Sequence changes in a nanobody designed against a gamma-butyrobetaine hydroxylase-like domain

The target was a gamma-butyrobetaine hydroxylase-like N-terminal domain-containing protein from Bdellovibrionota, possibly represented here by a single domain. The site consisted mainly of strands, with adjoining loops and part of a helix.

Target sequence: MNVTPTQIGPYSSTEMLVSWNTGEKYAVPYIELRYYCPCASCVDEHTGERTIQRTSISPDIRPTDVQLVGRYAVQIYWSDQHSTGMYHYDRLHELCRKQGRALAQ

Starting nanobody sequence: DVQLVESGGGLVHPGGSLRLSCAASGRTVSINSMGWFRQAPGKDREFVAAIKMSSGLTYYADSVQGRFTISRDNDKNSVYLQMNSLKPEDTAVYYCAARVRSRFGLAEDDFDYWGRGTQVTVSS

Computed backbone of the complex, before any changes:
């Protein structure tokens, strides 16, 4: 079964709520989502290493918008005006599991 | 300007269902999102549900998750709130809201246009 988000929105001042068609719900820190942005500015395309530093991200980082791209990705627009990363659903789900915390259903 | 008109409110017993409608008119091509807020007597207006008109992406308050469903009809510039398993604490005036800017937030001040409200009363 392909995982798809069914709900995306603010959970707290620092966390995004992401609900999935599996019934799972997560609170994911905005800084983790921003740090793990998959775009070429944040990841070296040759080595696969993160080029962004956590310390370069404002502690007040937050989304200004979220848009679905087709039926397979989420684009997050950030308060530092970064918007070039597309979070494919499987990548976003992995970020939820590894960097977020599961919420009671 | 955008005008919003709610309908479908009423009196229902606990466990019952109601369906609210909100029709938008005026400059409707500019609407990004529509949603519902509610206000019980003596309380602040609180978020219930929202939908992005272009994608259908939804968000629900925890208190209504699994019981309420927001849906859209872009041809009629309308949104609907199906309310199932109603409880006395769902008693409130329900307000339709709309915004023209794409935004992440779901606070009252993130919405630009408001309807006059429709009363929902859940009582035995």
């Amino acid at each position: 079964m392909n995982v798809t988000p069914t709900q995306i929105g603010p959970y707290s001042s620092t966390e995004m709520l992401v609900s999935w068609n599996t019934g799972e719900k997560y609170a994911v820190p905005y800084i983790e989502l921003r740090y793990y942005c998959p775009c070429a500015s944040c990841v070296d395309e040759h080595t696969g290493e993160r080029t962004i530093q956590r310390t370069s991200i404002s502690p007040d980082i937050r989304p200004t918008d979220v848009q679905l791209v087709g039926r397979y990705a989420v684009q997050i627009y950030w308060s530092d005006q970064h918007s070039t990363g597309m979070y494919h659903y499987d990548r976003l789900h992995e970020l939820c599991r590894k960097q977020g915390r599961a919420l009671a259903q | 300007d955008v005008q919003l008109v709610e309908s479908g409110g009423g009196l229902v017993h606990p466990g019952g269902s109601l369906r609210l409608s909100c029709a938008a008119s005026g400059r409707t091509v500019s609407i990004n999102s529509m949603g519902w807020f509610r206000q019980a007597p003596g309380k602040d207006r609180e978020f219930v549900a929202a939908i992005k008109m272009s994608s259908g992406l939804t968000y629900y308050a925890d208190s209504v998750q699994g019981r309420f469903t927001i849906s859209r009809d872009n041809d009629k510039n309308s949104v609907y709130l199906q309310m199932n398993s109603l409880k006395p604490e769902d008693t409130a005036v329900y307000y339709c809201a709309a915004r023209v800017r794409s935004r992440f937030g779901l606070a009252e001040d993130d919405f630009d246009y408001w309807g006059r409200g429709t009363q929902v009363t859940v009582s035995s």

All structures and binding changes were predicted by computation, and none was checked by measurement. Residues are numbered sequentially along each chain rather than by an antibody scheme. Each step changed the nanobody and was compared with the parent sequence, the best design up to that point.

In the first step, S102Y and R103D in CDR3 were predicted to impair binding severely. Binder S102 had formed a hydrogen bond with target D65, while R103 only grazed target T64 and D65. The variant could not be placed reliably on the target. A bulky ring may not fit in place of serine, and the new aspartate may have been repelled by D65.

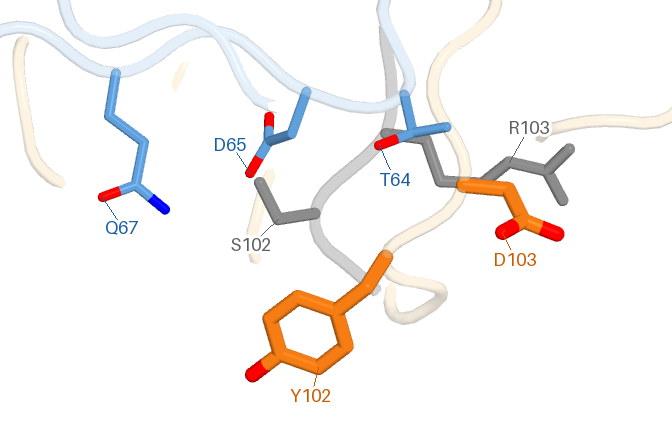
S102Y and R103D are overlaid on the parent pose near target T64, D65 and Q67, with old side chains gray, new ones orange and target residues blue. Each close-up shows one of several predicted models, with close polar atoms joined by dashes; the text counts only contacts that most of the models share.

Y59H in CDR2 with L106H in CDR3 was expected to give a weaker binder. Binder Y59 had lain against target Q7, I8, G9, P10 and L17 and hydrogen-bonded to the P10 backbone. Histidine kept all of this except the I8 contact, while H106 barely reached the P10 ring that leucine had covered. Both histidines probably offered too little nonpolar surface.

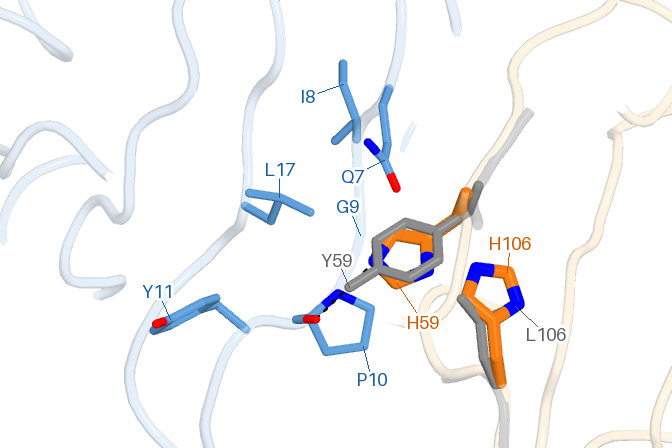
Y59H and L106H are shown with target Q7 to Y11 and L17.

Y59E alone was predicted to be strongly deleterious, and no dependable complex emerged. Glutamate removed the ring that had covered target Q7 to P10 and L17, and it probably put a charge where shielding from water is costly.

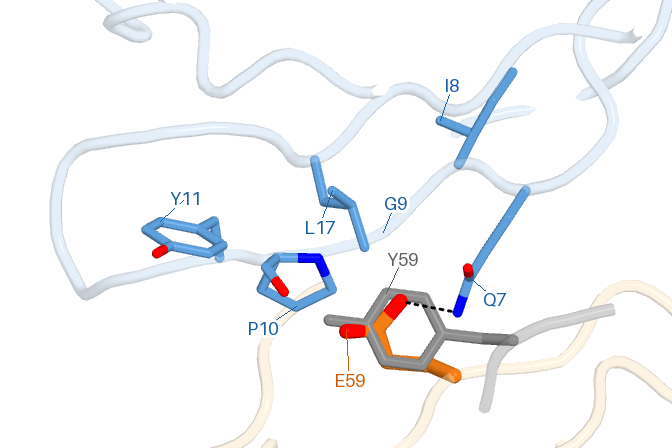
Y59E is shown with target Q7 to Y11 and L17.

L106M was predicted to improve binding. Methionine packed against target P10 as leucine had, and binder K52 gained a hydrogen bond to the backbone of target V66. The flexible, unbranched side chain may have let the loops settle better, although the local contacts did not explain the gain. This variant became the parent sequence.

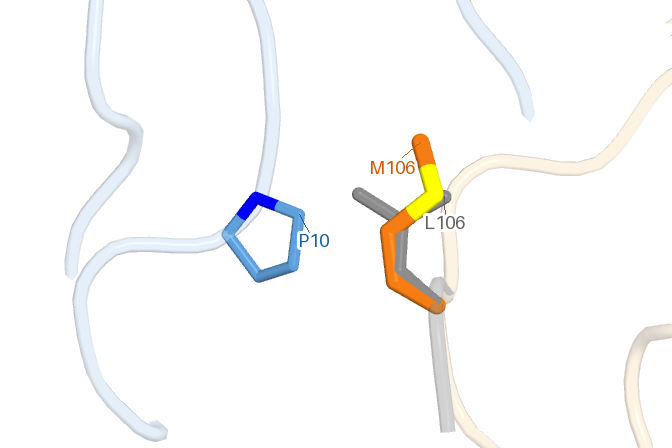
L106M is shown beside target P10.

The CDR2 pair L57V and Y59R was expected to produce a much weaker binder. In the parent sequence, binder L57 rested on target T6, Q7, I8 and L68, next to the surface covered by Y59. The variant had no well-defined binding mode, plausibly because valine shortened one nonpolar contact while arginine brought charge into the other.

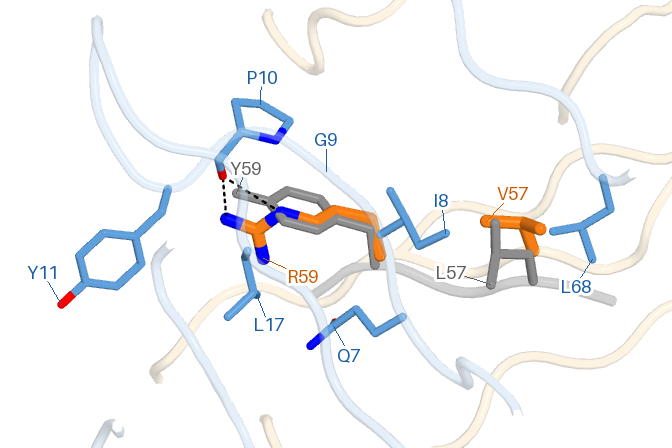
L57V and Y59R are shown with target Q7 to Y11, L17 and L68.

R103G with the reversion M106L was predicted to be deleterious. Like arginine, glycine hardly touched target T64 and D65, and leucine still met P10. Binder K52 traded its bond to the target V66 backbone for a salt bridge with D65, and binder Y59 and S102 added packing on target I8 and D65, respectively. Binder L57 and T58 lost their contacts with target T6. Undoing L106M may have been enough to account for the decline.

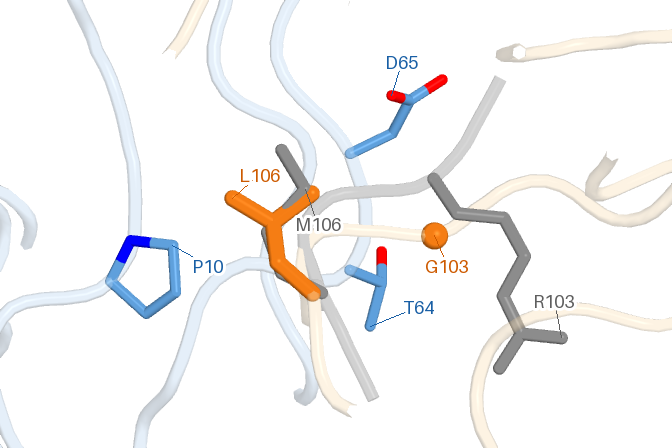
R103G and M106L are shown with target P10, T64 and D65.

On its own, L57S was predicted to impair binding greatly, leaving the nanobody without a credible pose. Serine is small and polar, and probably could not replace the packing of leucine against target T6, Q7, I8 and L68.

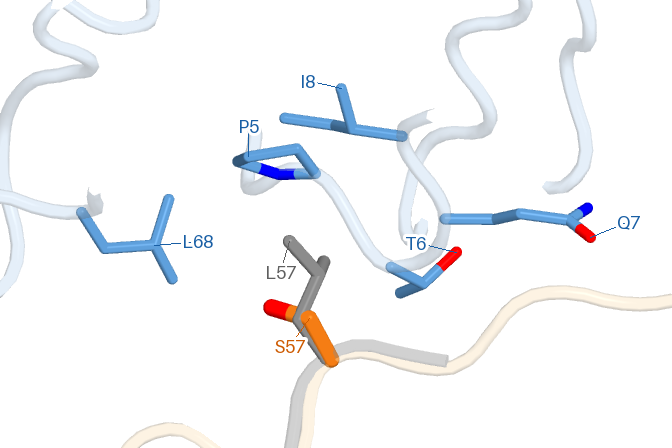
L57S is overlaid on the parent pose with target P5 to I8 and L68.

Combining F104W with M106L in CDR3 was expected to yield a far weaker binder. Binder F104 had nestled among target G9, P10, M16, Y30 and P63 to V66, with a main-chain hydrogen bond to T64. Tryptophan reached target I8 and hydrogen-bonded to Y30, but lost T64 and D65, including that main-chain bond. L106 still touched target P10, while binder K52 again switched from target V66 to D65 and binder L57 left target T6 and Q7. The larger ring may have displaced the loop, adding to the cost of the reversion.

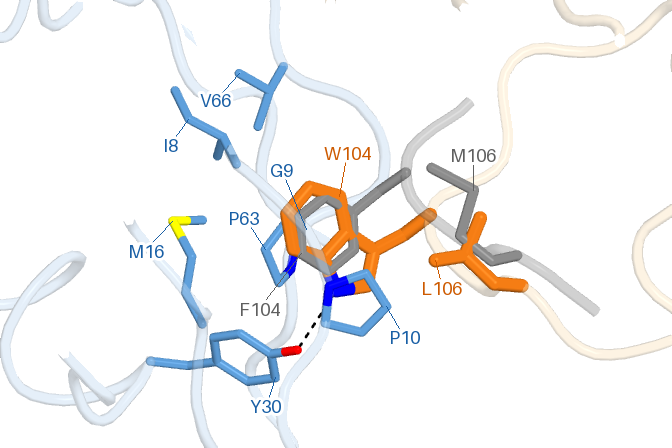
F104W and M106L are shown with target I8 to P10, M16, Y30, P63 and V66.

L57I and R103M together were predicted to be highly deleterious, and the complex could not be modelled with confidence. Isoleucine is as nonpolar as leucine but branches nearer the backbone, which may have spoiled the fit against target I8 and L68. Arginine had made little contact, although an effect of its replacement could not be excluded.

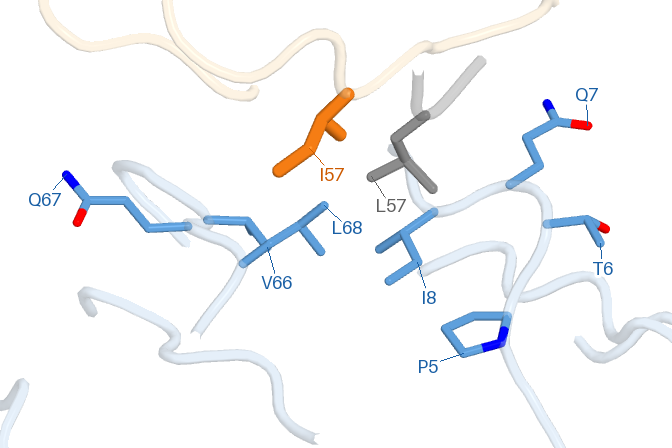
L57I is shown with target P5 to I8 and V66 to L68.

A much weaker binder was expected from S55F and Y59M in CDR2. Binder S55 had only brushed target L68, and Y59 had supplied both a flat ring and a hydrogen bond at target P10. No reliable pose was found. Phenylalanine may have crowded the edge of the site, and methionine lacked both features of the tyrosine.

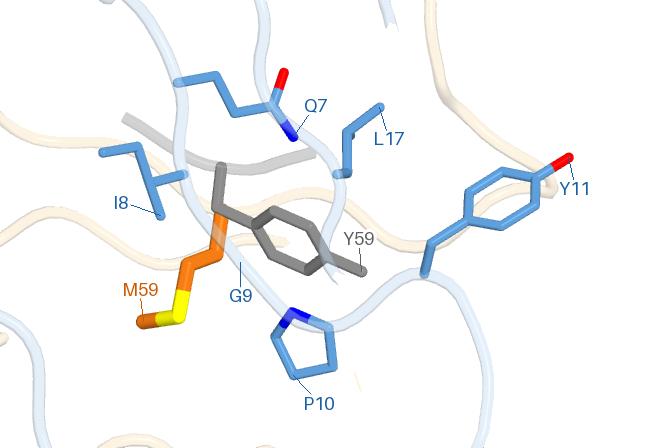
Y59M is shown with target Q7 to Y11 and L17.

Y59F with F104L was predicted to impair binding sharply, and the placement of the nanobody became uncertain. The first change removed the hydroxyl able to bond to the target P10 backbone, and the second put a smaller, nonaromatic group among target M16, Y30 and V66. Retaining nonpolar character was apparently insufficient for at least one of these positions.

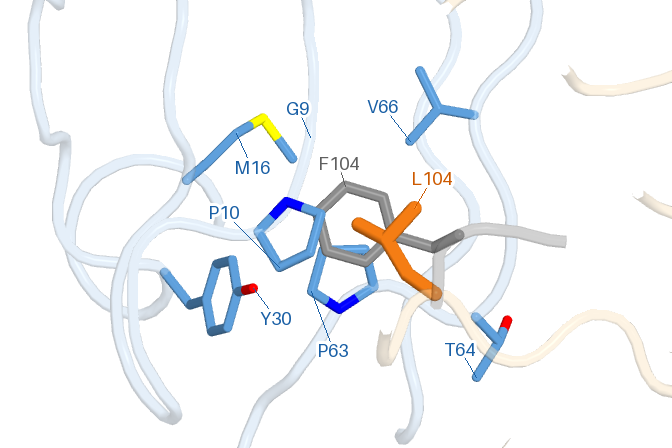
F104L is shown with target G9, P10, M16, Y30, P63, T64 and V66.

The changes L57A and F104Y were predicted to be severely deleterious, with no convincing complex. Alanine probably left a gap over target I8 and L68, while tyrosine brought a hydroxyl into the largely nonpolar pocket that had held F104. Their separate effects were not resolved.

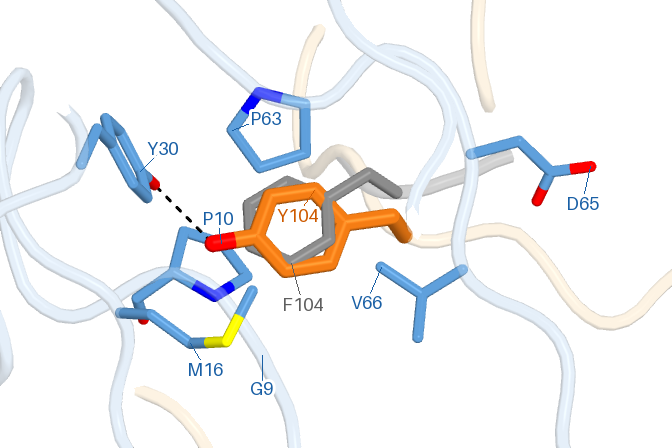
F104Y is shown with target G9, P10, M16, Y30, P63, D65 and V66.

The L57Q variant was expected to be a far weaker binder and also lacked a settled pose. Glutamine is close to leucine in size, so this single change suggested that the surface around target I8 and L68 needed a nonpolar partner as well as bulk.

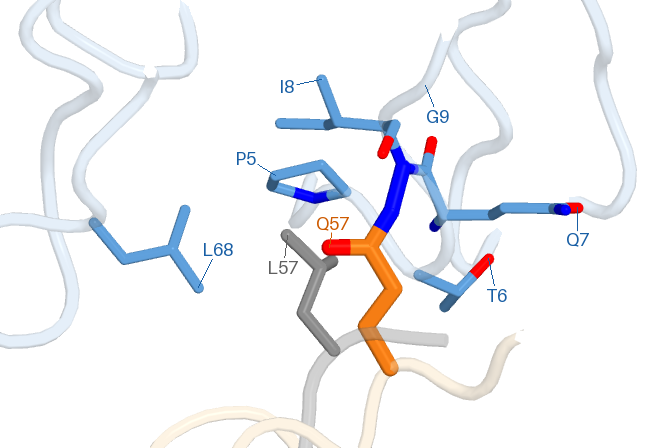
L57Q is shown with target P5 to G9 and L68.

Pairing L57T with F104N was predicted to impair binding heavily. Smaller polar residues replaced the leucine on target I8 and L68 and the phenylalanine on target P10, M16 and V66. The loss of nonpolar packing in both loops could explain why no trustworthy pose remained.

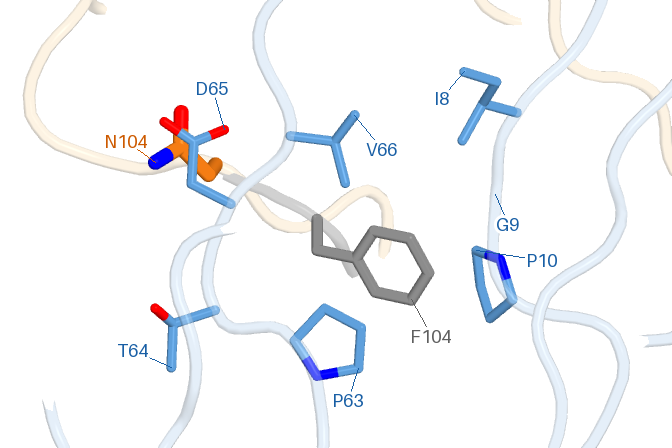
F104N is overlaid on the parent pose with target I8 to P10 and P63 to V66.

L57S with S102T was predicted to be strongly deleterious, again without a defined complex. Threonine retained a hydroxyl that could in principle bond to target D65 as S102 had. Because L57S alone had been similarly damaging, this step revealed little about binder position 102.

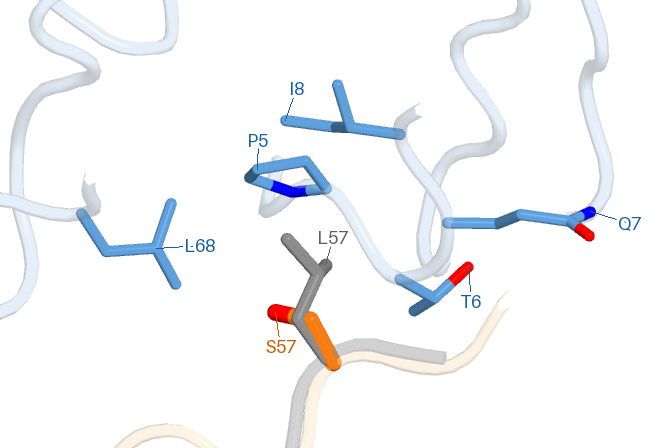
L57S is overlaid on the parent pose beside target P5 to I8 and L68.

R103A and G105W in CDR3 were expected to give a stronger binder. Binder G105 had made no consistent contact, whereas tryptophan packed against target P10, Y30 and R62 and hydrogen-bonded to the P63 backbone. The backbone of A103 bonded to target D65, which arginine had only skimmed. Binder K52 exchanged its target V66 bond for the D65 salt bridge, framework Q65 of the binder bonded to target K25, and binder M106 left target P10. The indole probably covered previously unused surface, although neither change was tried alone. Both entered the parent sequence.

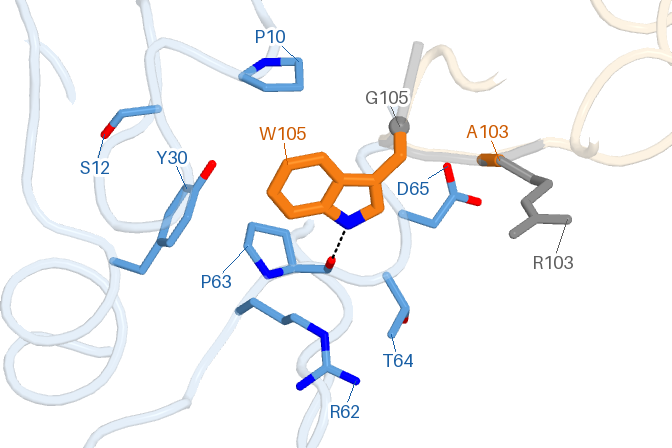
R103A and G105W are shown with target P10, S12, Y30 and R62 to D65.

F104K with W105Q was predicted to cause a large impairment of binding, and no reliable pose was obtained. These changes removed the neighboring rings that had covered target P10, Y30 and P63. Flexible polar side chains probably could not reproduce that packing, particularly with a lysine charge directed at the pocket.

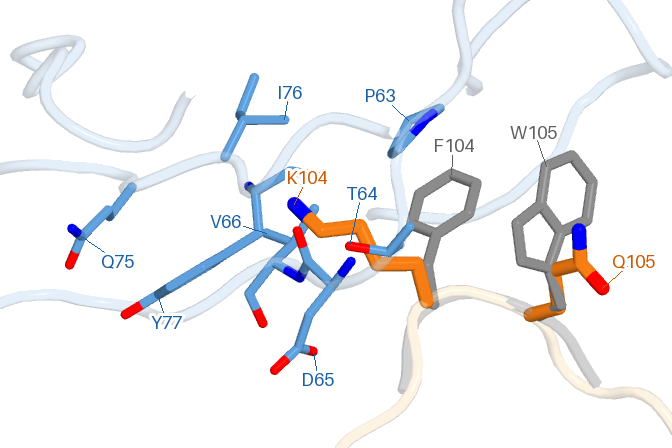
F104K and W105Q are overlaid on the parent pose with target P63 to V66 and Q75 to Y77.

T58F in CDR2 with A103G in CDR3 was predicted to be beneficial. Binder T58 had hydrogen-bonded to the backbone of target T6. F58 packed against target T6 and Q7 and formed main-chain hydrogen bonds with T6 and I8, while binder Y59 regained its contact with target I8. G103 kept the backbone bond to target D65. Closer pairing of CDR2 with the target strand may explain the gain, but the two changes were not separated. Both were retained.

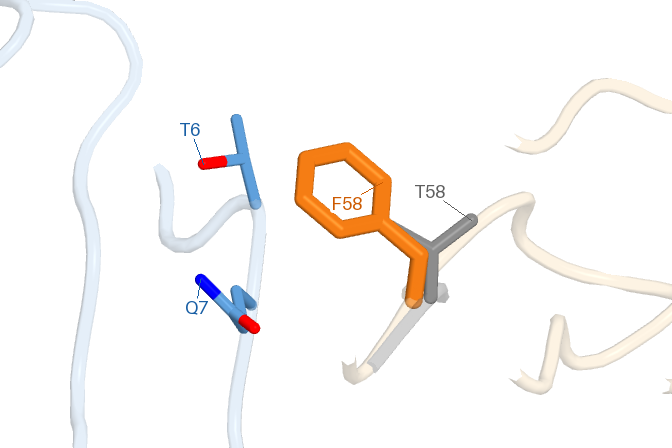
T58F is shown with target T6 and Q7.

This design was the best overall and differed from the start by T58F, R103G, G105W and L106M. It had a confidently modelled interface and was expected to be a much stronger binder than the starting nanobody.

Final nanobody sequence: DVQLVESGGGLVHPGGSLRLSCAASGRTVSINSMGWFRQAPGKDREFVAAIKMSSGLFYYADSVQGRFTISRDNDKNSVYLQMNSLKPEDTAVYYCAARVRSGFWMAEDDFDYWGRGTQVTVSS

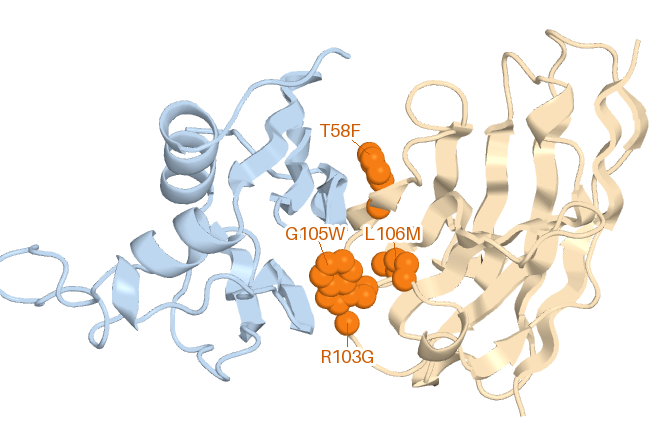
The final complex is shown with the target pale blue, the binder pale orange and the side chains that differ from the start as orange spheres.

For this target, the predictions favored nonpolar and aromatic packing in two adjacent patches, supported by backbone hydrogen bonds. In CDR2, they favored leucine at 57 against target I8 and L68, and tyrosine at 59 across target Q7 to P10 and L17. Phenylalanine at 58, introduced alongside glycine at 103, lay along the same target strand, and binder framework residues Y60 and Q65 bonded to target Q7.

In CDR3, the predictions favored phenylalanine at 104 in the pocket lined by target P10, M16, Y30 and V66, with tryptophan at 105 against target P10, Y30 and R62. Serine at 102 and a small residue at 103 suited the region around target D65. Methionine was preferred to leucine at 106, although it no longer packed on target P10 once W105 was present. The predictions argued most directly against polar residues at binder position 57 and an acidic residue at 59. Even conservative replacements at 57, 59 and 104 fared poorly, though only in paired changes, suggesting that these positions depend on shape as well as nonpolar character.